# A helical minibinder against an IclR family regulator

The target is an IclR family transcriptional regulator from Nonomuraea, possibly a single domain of it. Its site is a mostly helical surface, with hydrophobic side chains bordered by polar and charged ones.

Target sequence: MSEQNSADKLVGSDRVLAVLAELARHPDGIGLEEMARAVASPKPTVHRALAALRRAGFAAQHGHGRYVLGDEFLRMAFAHHEARPDHVRVMPVLKALCDRYGETAHYAVLDGPSVVYRSKLDPASGAVRLTSVVGGRNPAHCTAVGKVLLADALPTREAVEAWADGRTLERPTERSIGTVEELHAELTRIREQGYATDDQENEPGVNCVAVAAYLTSPTVPSGAISVSGLAYRTPLKRLIDDLPAIRAIVSGEEHS

Starting binder, 63 residues: SDSVKISPEDFHKMIDELEERERERGEATLEDAEEIARKYGATDDEDVAAYAAAAYIYFNNFN

The predicted pose of the binder on its target:
């Protein structure tokens, strides 16, 4: 079967994709008529897409005309997430950091102007927990994980300017970097010193240090790993002073 | 009778192939997901669309 013969099937797949994405936005379910409006498609087309998703277990029907996301989709997604090589490799590192510092450890990747948290481990006994969640996003220019990854990705002022693309850099706190010039200077320091800090730049009362993680390439970061703590109990200086230990844990050079 | 239900293990391999295509080509498309779904046994056009859509959404939201 040639790729040329698959063109008509792409149109059908586009409709099924739109329906599945819309189901994910309605945890309590959605009716056929409302779905058709939401995806701008005729009801018969949407009904056919839902039937295909139901056969695969990716949609379920409850009562007259109500559709929900199917448990098989969630099961497959959860199992794949747990089996990902980065998750398997990074979780022991996060555990070592969390155990050592009693603070949250993260693994995050860069996605345009943001970082996406891929893995997180919170201390078991903390009364106050950080608000980050797996799959959550924060601005890259004011997070330690974001800045250490931007330092690798944006080696020149011209690259920083192109990355900013005329956007005003968001300032979640008064300490946040807000200009291309400030960001370029910070990324230059990060490249020279080999780590990034977040001195309450993304959230008041929260300090972070981060280093790049090289899980699959010795020269291209897979993402960044951070230790993030409450400023009143884990001063930034303490984390910075302990960077040799943090680096050893992240790289696997220290006996773990 | 013409339909094949793709196992969770094979679904994960589909995601791995999408990641490989992204590394090699700079992107992975819905059309790539359809080709991969057929490779793993989906033959009916509606089944191909269902598995391709699921793999593509997962790939773009949990990559």
């Amino acid at each position: 079967m040639s790729e040329q013969n698959s063109a008509d099937k792409l149109v059908g797949s586009d409709r099924v994709l739109a329906v599945l994405a819309e189901l994910a936005r309605h945890p309590d379910g959605i009716g056929l008529e409302e779905m058709a409006r939401a995806v701008a498609s005729p009801k018969p087309t949407v009904h056919r897409a839902l039937a295909a998703l139901r056969r695969a277990g990716f949609a379920a029907q409850h009562g007259h005309g109500r559709y929900v996301l199917g448990d098989e989709f969630l099961r497959m997604a959860f199992a794949h997430h747990e089996a990902r090589p980065d998750h398997v490799r990074v979780m022991p590192v996060l555990k070592a950091l969390c155990d050592r510092y009693g603070e949250t450890a993260h693994y995050a990747v860069l996605d345009g102007p943001s970082v996406v948290y891929r893995s997180k481990l919170d201390p078991a006994s903390g009364a106050v927990r950080l608000t980050s969640v797996v799959g959550g996003r924060n601005p890259a220019h004011c997070t330690a994980v974001g800045k250490v990854l931007l330092a690798d990705a944006l080696p020149t002022r011209e690259a920083v300017e192109a990355w900013a693309d005329g956007r005003t850099l968001e300032r979640p706190t008064e300490r946040s970097i807000g200009t291309v010039e400030e960001l370029h200077a910070e990324l230059t320091r990060i490249r020279e010193q080999g780590y990034a800090t977040d001195d309450q730049e993304n959230e008041p009362g929260v300090n972070c240090v981060a280093v790049a993680a090289y899980l699959t390439s010795p020269t291209v970061p897979s993402g960044a790993i951070s230790v993030s703590g409450l400023a009143y109990r884990t001063p930034l200086k303490r984390l910075i002073d302990d960077l040799p230990a943090i680096r050893a844990i992240v790289s696997g050079e220290e006996h773990s | 009778s013409d339909s094949v239900k793709i196992s969770p293990e094979d679904f994960h391999k589909m995601i791995d192939e999408l990641e490989e295509r992204e590394r090699e080509r700079g992107e992975a498309t819905l059309e790539d997901a359809e080709e991969i779904a057929r490779k793993y046994g989906a033959t009916d056009d509606e089944d191909v669309a269902a598995y391709a859509a699921a793999a593509y959404i997962y790939f773009n939201n949990f990559n």

The binder's third helix lies across target Leu17, Leu20, Phe58 and Phe73, while its first helix meets target Met76 and His80 and its second meets target Ser13. All structures and outcomes here are computed predictions, plausible but unconfirmed by experiment. Each variant changes the best design so far, initially the starting binder, and is compared with it.

## The rim and the start of the third helix

Binder Pro8 rests on target Met76, and the terminal Asn63 makes a backbone hydrogen bond to target Arg118. What does P8V+N63W do?

Predicted binding is about the same, so the starting design stays. Val8 keeps the methionine contact, while Trp63 trades the hydrogen bond for packing against target His80 and Arg84, perhaps an even exchange.

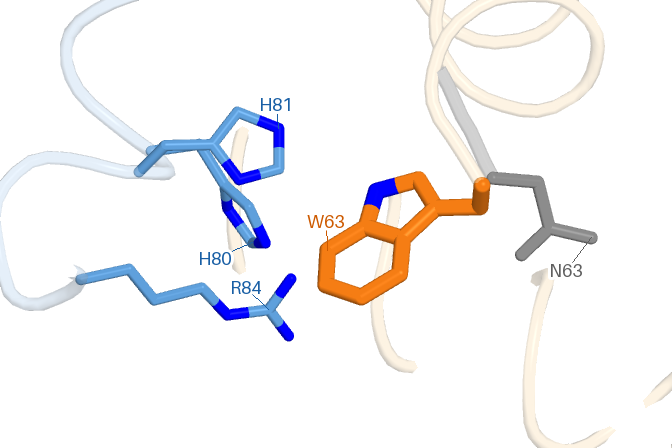
N63W is shown with the old side chain in gray, the new in orange, and target His80, His81 and Arg84 in blue. Dashes in these pictures mark polar contacts in a single prediction; the description keeps to bonds found in a majority of the models.

Binder Glu46 forms salt bridges with target Arg48 and Arg55, and binder Tyr56 touches target Leu17. How does E46N+Y56R fare?

It is predicted to impair binding, and no reliable bound arrangement emerges. Losing the acid or placing a charge beside leucine could each be responsible.

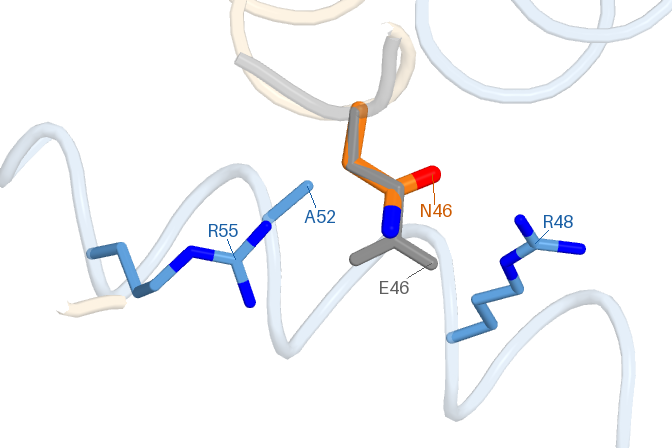
E46N is overlaid on the earlier pose beside target Arg48, Ala52 and Arg55.

What about E19N+A49R, where binder Glu19 has no stable target contact and binder Ala49 sits against target Ser13 and Val16?

This pair is predicted to impair binding, leaving the binder's placement uncertain. A long, charged arginine probably fits poorly where a methyl group sat.

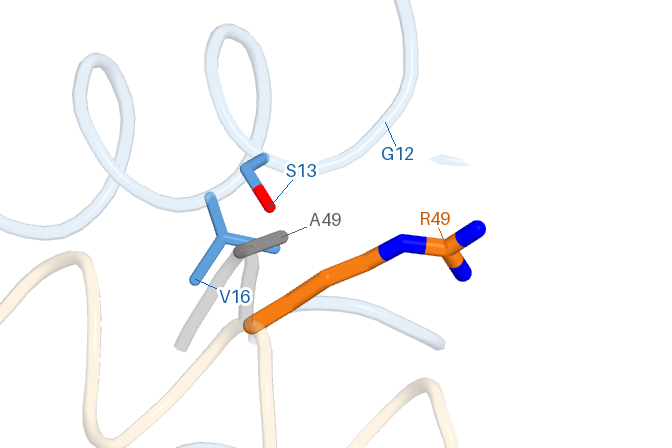
A49R appears with target Gly12, Ser13 and Val16.

## The central face and its polar neighbors

Binder Phe11 leans on target Met76, while binder Glu35 makes no lasting contact. Does F11I+E35L matter?

Binding is predicted to stay much the same, and neither change is kept. Ile11 touches target Phe58 and Met76, and Leu35 remains uninvolved, suggesting that position 11 can manage without an aromatic ring.

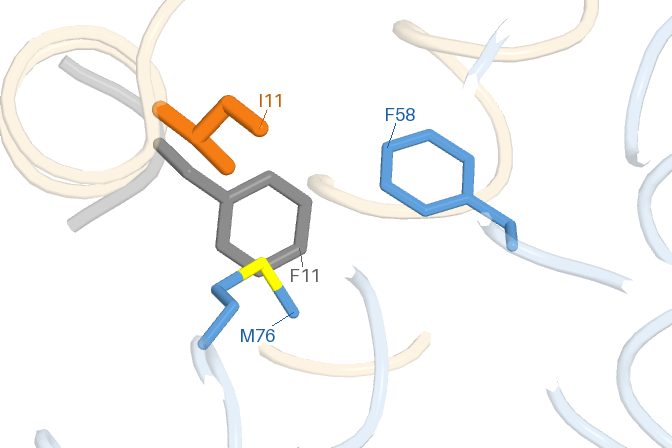
F11I is drawn beside target Phe58 and Met76.

Binder Ala54 faces target Phe58 and Phe73. What happens when it grows, along with noncontacting Glu19, in E19W+A54L?

The variant is predicted to impair binding and has no dependable pose. Leucine suits aromatic neighbors chemically, but there may be too little room for it.

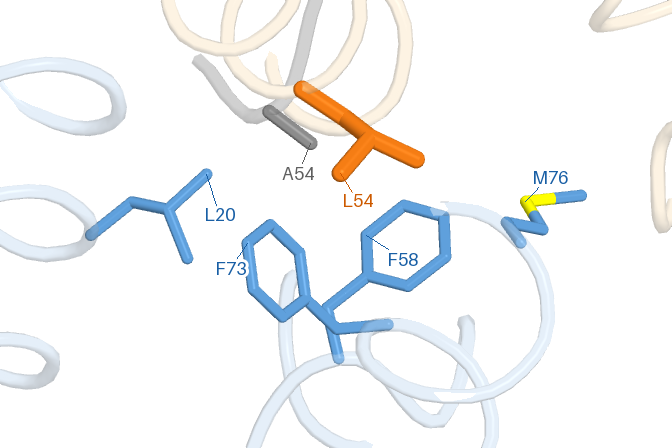
A54L sits among target Leu20, Phe58, Phe73 and Met76.

Binder Glu34 hydrogen-bonds to target Ser13, and binder Asp44, in a loop, grazes target Arg55. What follows from E34S+D44Y?

Together they are predicted to impair binding, with the new contacts unresolved. Serine may be too short for the hydrogen bond, and tyrosine removes a negative charge near the arginine.

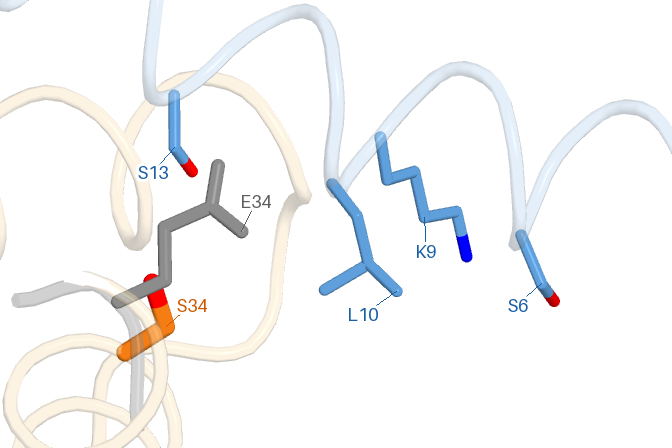
E34S is shown near target Ser6, Lys9, Leu10 and Ser13.

How does D44L+A53L do, replacing that same loop aspartate and binder Ala53, which lies against target Val16 and Leu17?

It is predicted to impair binding. The complex is poorly defined, but crowding at position 53 and loss of the acid are both plausible causes.

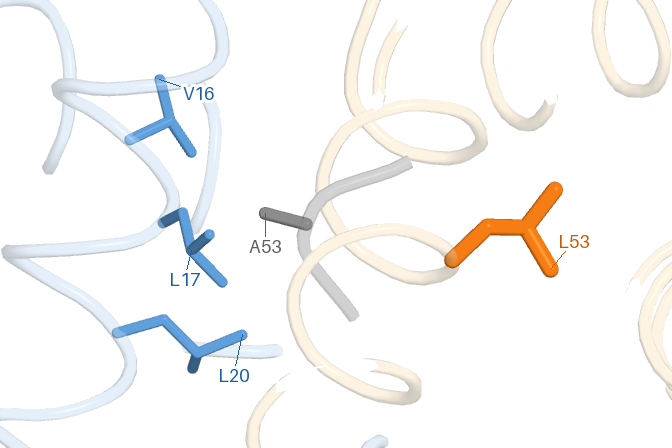
A53L is overlaid on the earlier pose with target Val16, Leu17 and Leu20.

Binder Tyr58 contacts target Ala77 and His80, hydrogen-bonding to that histidine and the nearby backbone. What comes of E46K+Y58Q, which also replaces the partner of target Arg48 and Arg55?

These changes are predicted to impair binding, and no trustworthy pose results. Lysine probably repels the arginines, while glutamine offers less hydrophobic surface than the ring.

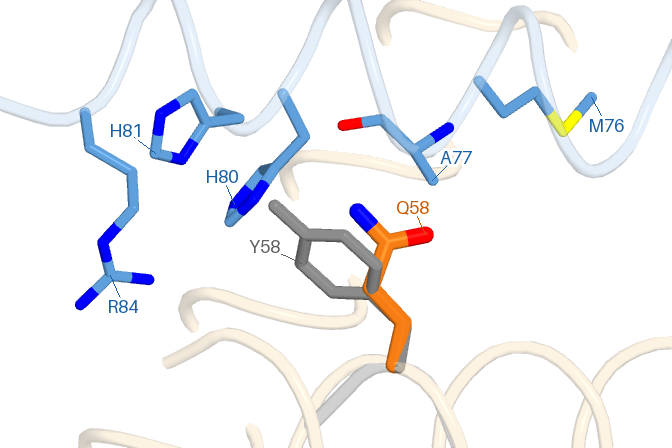
Y58Q is overlaid on the earlier pose near target Ala77, His80 and His81.

Binder Asp47 forms a salt bridge with target Arg55, and binder Tyr51 covers target Ala56 and Phe58. What is the effect of D47K+Y51F?

The pair is predicted to impair binding, with no clear docking geometry. Charge reversal seems a likelier cause than the missing hydroxyl, although neither is tested alone.

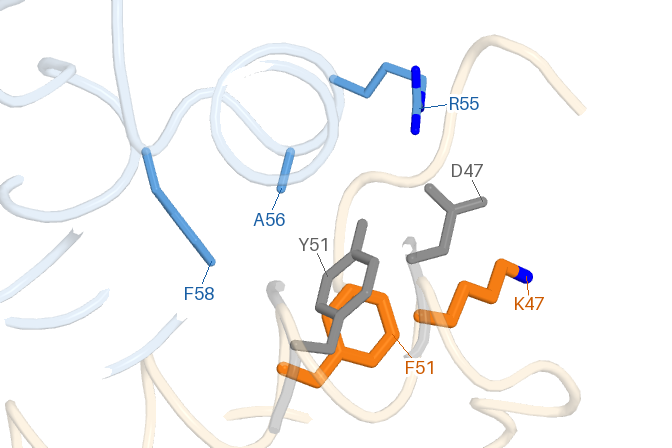
D47K+Y51F appears beside target Arg55, Ala56 and Phe58.

E19Q+A53L alters the binder's noncontacting Glu19 and its alanine against target Val16 and Leu17. Where does it rank?

It is predicted to impair binding and leaves the pose unsettled. Both variants containing Leu53 fall behind with different companion changes, which suggests limited space there.

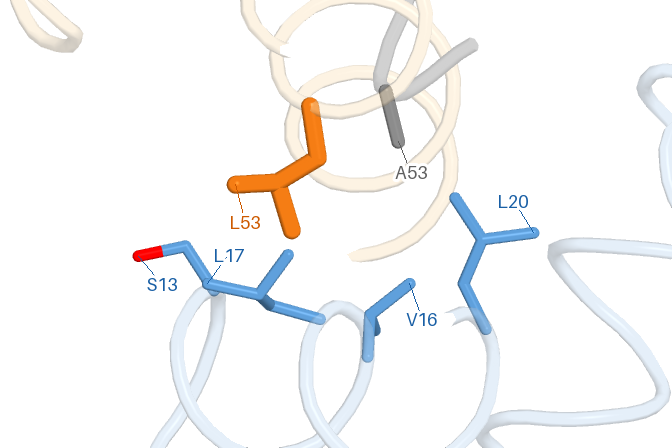
A53L is drawn with target Ser13, Val16, Leu17 and Leu20.

Binder His12 touches target Ala79 and His80 and hydrogen-bonds to the backbone of target Met76 and His80. What does H12Y+Y51L do, given that it also replaces the ring over target Ala56 and Phe58?

This combination is predicted to impair binding, and its contacts cannot be assigned reliably. Tyrosine may not reproduce histidine's hydrogen bonds, or leucine may cover its patch less well.

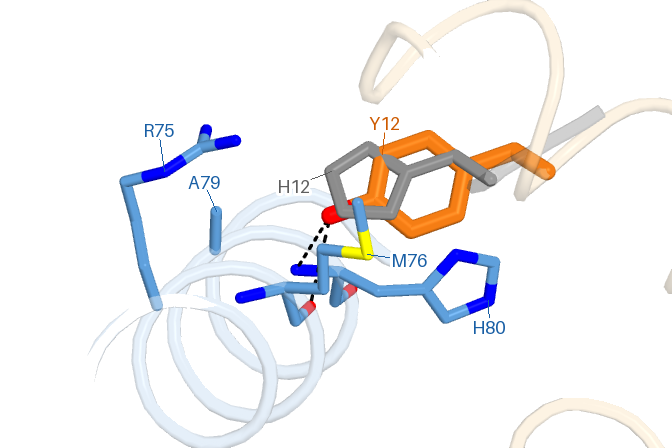
H12Y is shown with target Arg75, Met76, Ala79 and His80.

## Along the third helix

Binder Ile57 meets target Leu17, Leu20 and Ala21, whereas binder Glu19 has no regular partner. How does E19I+I57Y turn out?

It is predicted to improve binding greatly and becomes the best design so far. Tyr57 keeps the old contacts and also reaches target Ala24 and Phe73, probably filling spare room. Ile19 makes no stable target contact, though an indirect contribution remains possible.

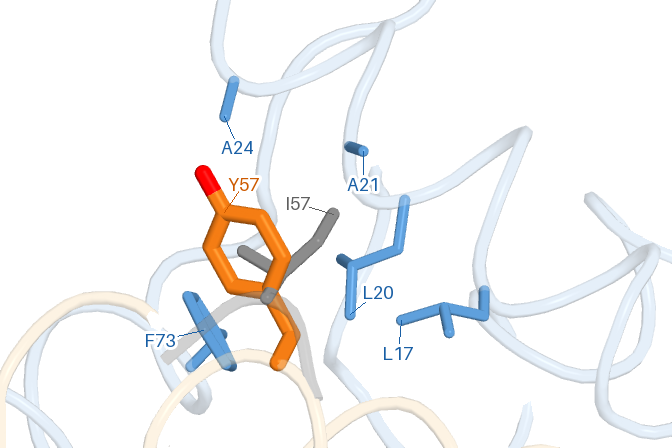
I57Y lies among target Leu17, Leu20, Ala21, Ala24 and Phe73.

Binder Ile6, in a loop, brushes target Met76, and binder Ala50 sits against target Ala52 and Leu53. What about I6P+A50Y?

The variant is predicted to impair binding severely, with no credible pose. Tyrosine is probably too bulky for this spot, and proline may also distort the loop.

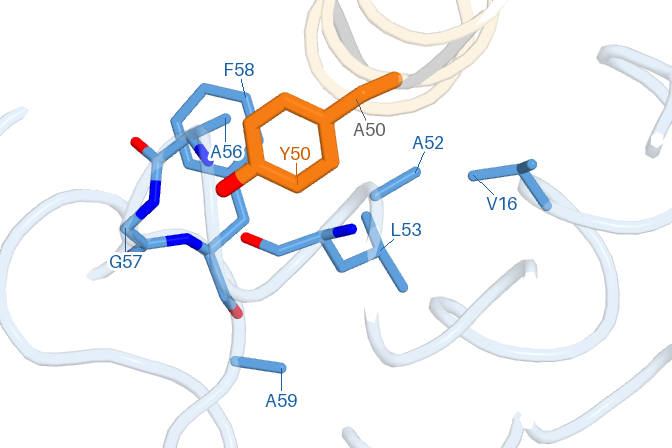
A50Y is overlaid on the earlier pose near target Ala52, Leu53 and Phe58.

Binder Glu46 now pairs with target Arg55, and binder Asn60 has no persistent contact. What does E46D+N60K bring?

It is predicted to improve binding, and both changes carry forward. Asp46 forms a salt bridge with target Arg48 and touches target Ala52, while Lys60 gains a backbone hydrogen bond to target Arg137. Either could explain the gain, which comes although binder Tyr57 loses touch with target Ala24.

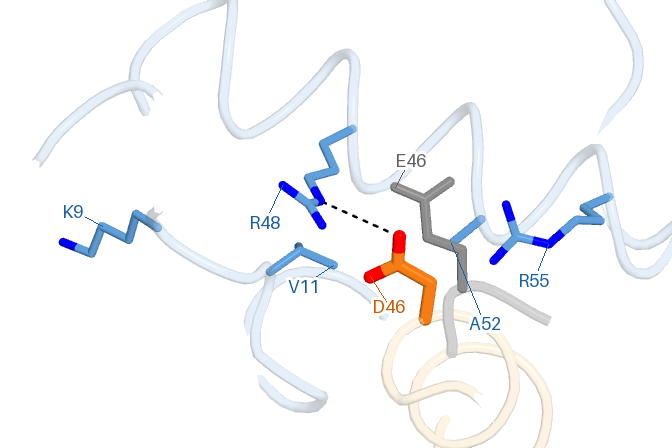
E46D is drawn near target Arg48, Ala52 and Arg55.

## Where the first and third helices meet the target

Binder Asp16 and Tyr58 both hydrogen-bond to target His80. The tyrosine also lies against that histidine and target Ala77, and bonds to the backbone of target His81. How does D16I+Y58L fare?

This pair is predicted to improve binding and is kept. Ile16 meets target Pro85, Leu58 nestles against target Phe73 and Ala77, and binder His12 shifts its contacts toward target His80 and Ala83. Better hydrophobic fit may outweigh the lost hydrogen bonds.

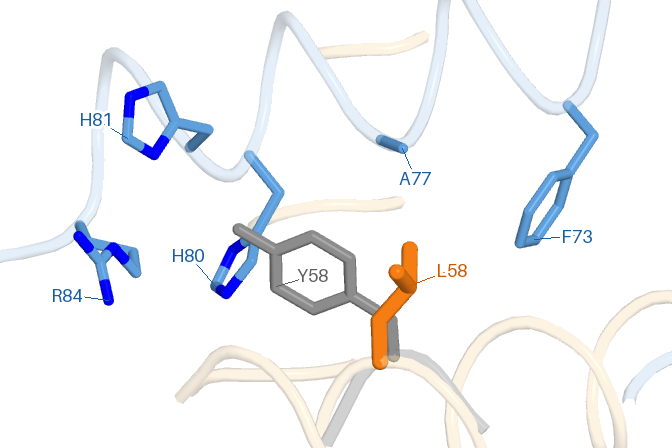
Y58L appears with target Phe73, Ala77, His80 and His81.

With binder Ile15 on target His80 and binder Leu58 on target Phe73 and Ala77, what does I15V+L58F do?

It is predicted to impair binding. Val15 retains its contact and binder Phe58 adds target Met76, so the contacts alone do not explain the decline.

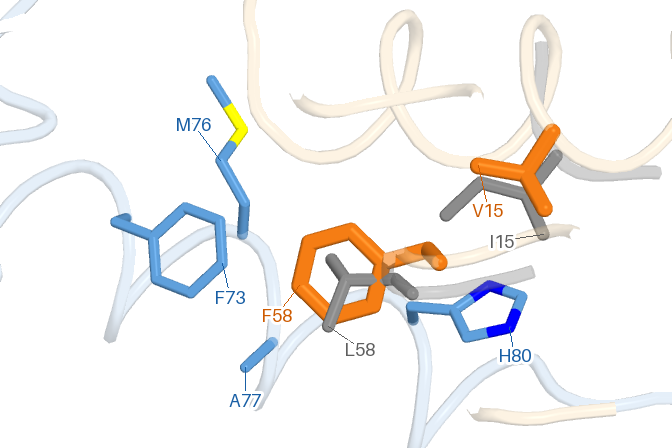
I15V+L58F is shown beside target Phe73, Met76, Ala77 and His80.

Binder Phe11 still touches target Met76, and binder Ala50 now rests on target Phe58. What results from F11Y+A50L?

The changes are predicted to impair binding. Tyr11 adds a hydrogen bond to target Glu72, and Leu50 meets target Ala52 and Leu53. However, binder His12 loses its hydrogen bond to target His80, and binder Pro8 and Asp46 lose packing contacts, so the added bulk may shift the binder.

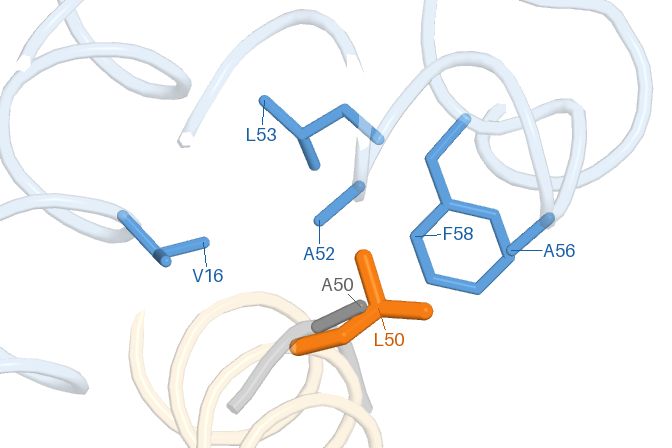
A50L is drawn among target Val16, Ala52, Leu53, Ala56 and Phe58.

## The whole interface

The best design overall carries D16I+E19I+E46D+I57Y+Y58L+N60K and is predicted to bind far better than the start, with a confidently modelled interface.

Final sequence: SDSVKISPEDFHKMIIELIERERERGEATLEDAEEIARKYGATDDDDVAAYAAAAYYLFKNFN

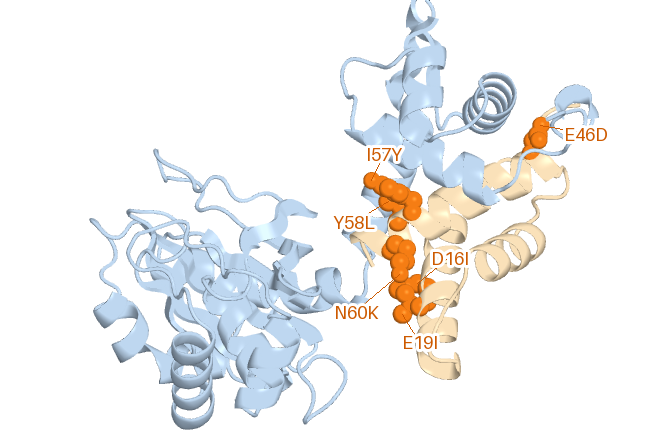
The final complex shows the target in pale blue, the binder in pale orange and the changed side chains as orange spheres.

The predictions favor a third helix that mixes large and small side chains. Binder position 57 suits tyrosine against target Leu17, Leu20, Ala21 and Phe73, and position 58 suits leucine against target Phe73 and Ala77. Alanines at binder positions 49, 50, 53 and 54 appear to let the helix sit close, flanked by its Tyr51 and Tyr56.

Around this core, the predictions favor acids at binder positions 44, 46 and 47, near target Arg48 and Arg55, and binder Glu34 beside target Ser13. On the first helix they favor His12 bonded to target His80, with hydrophobic residues at positions 11, 15 and 16. Because every variant pairs two changes, these individual preferences are inferences. They argue against enlarging the close-packed alanines, neutralizing or reversing the acidic patch, and putting a flexible polar side chain at binder position 58.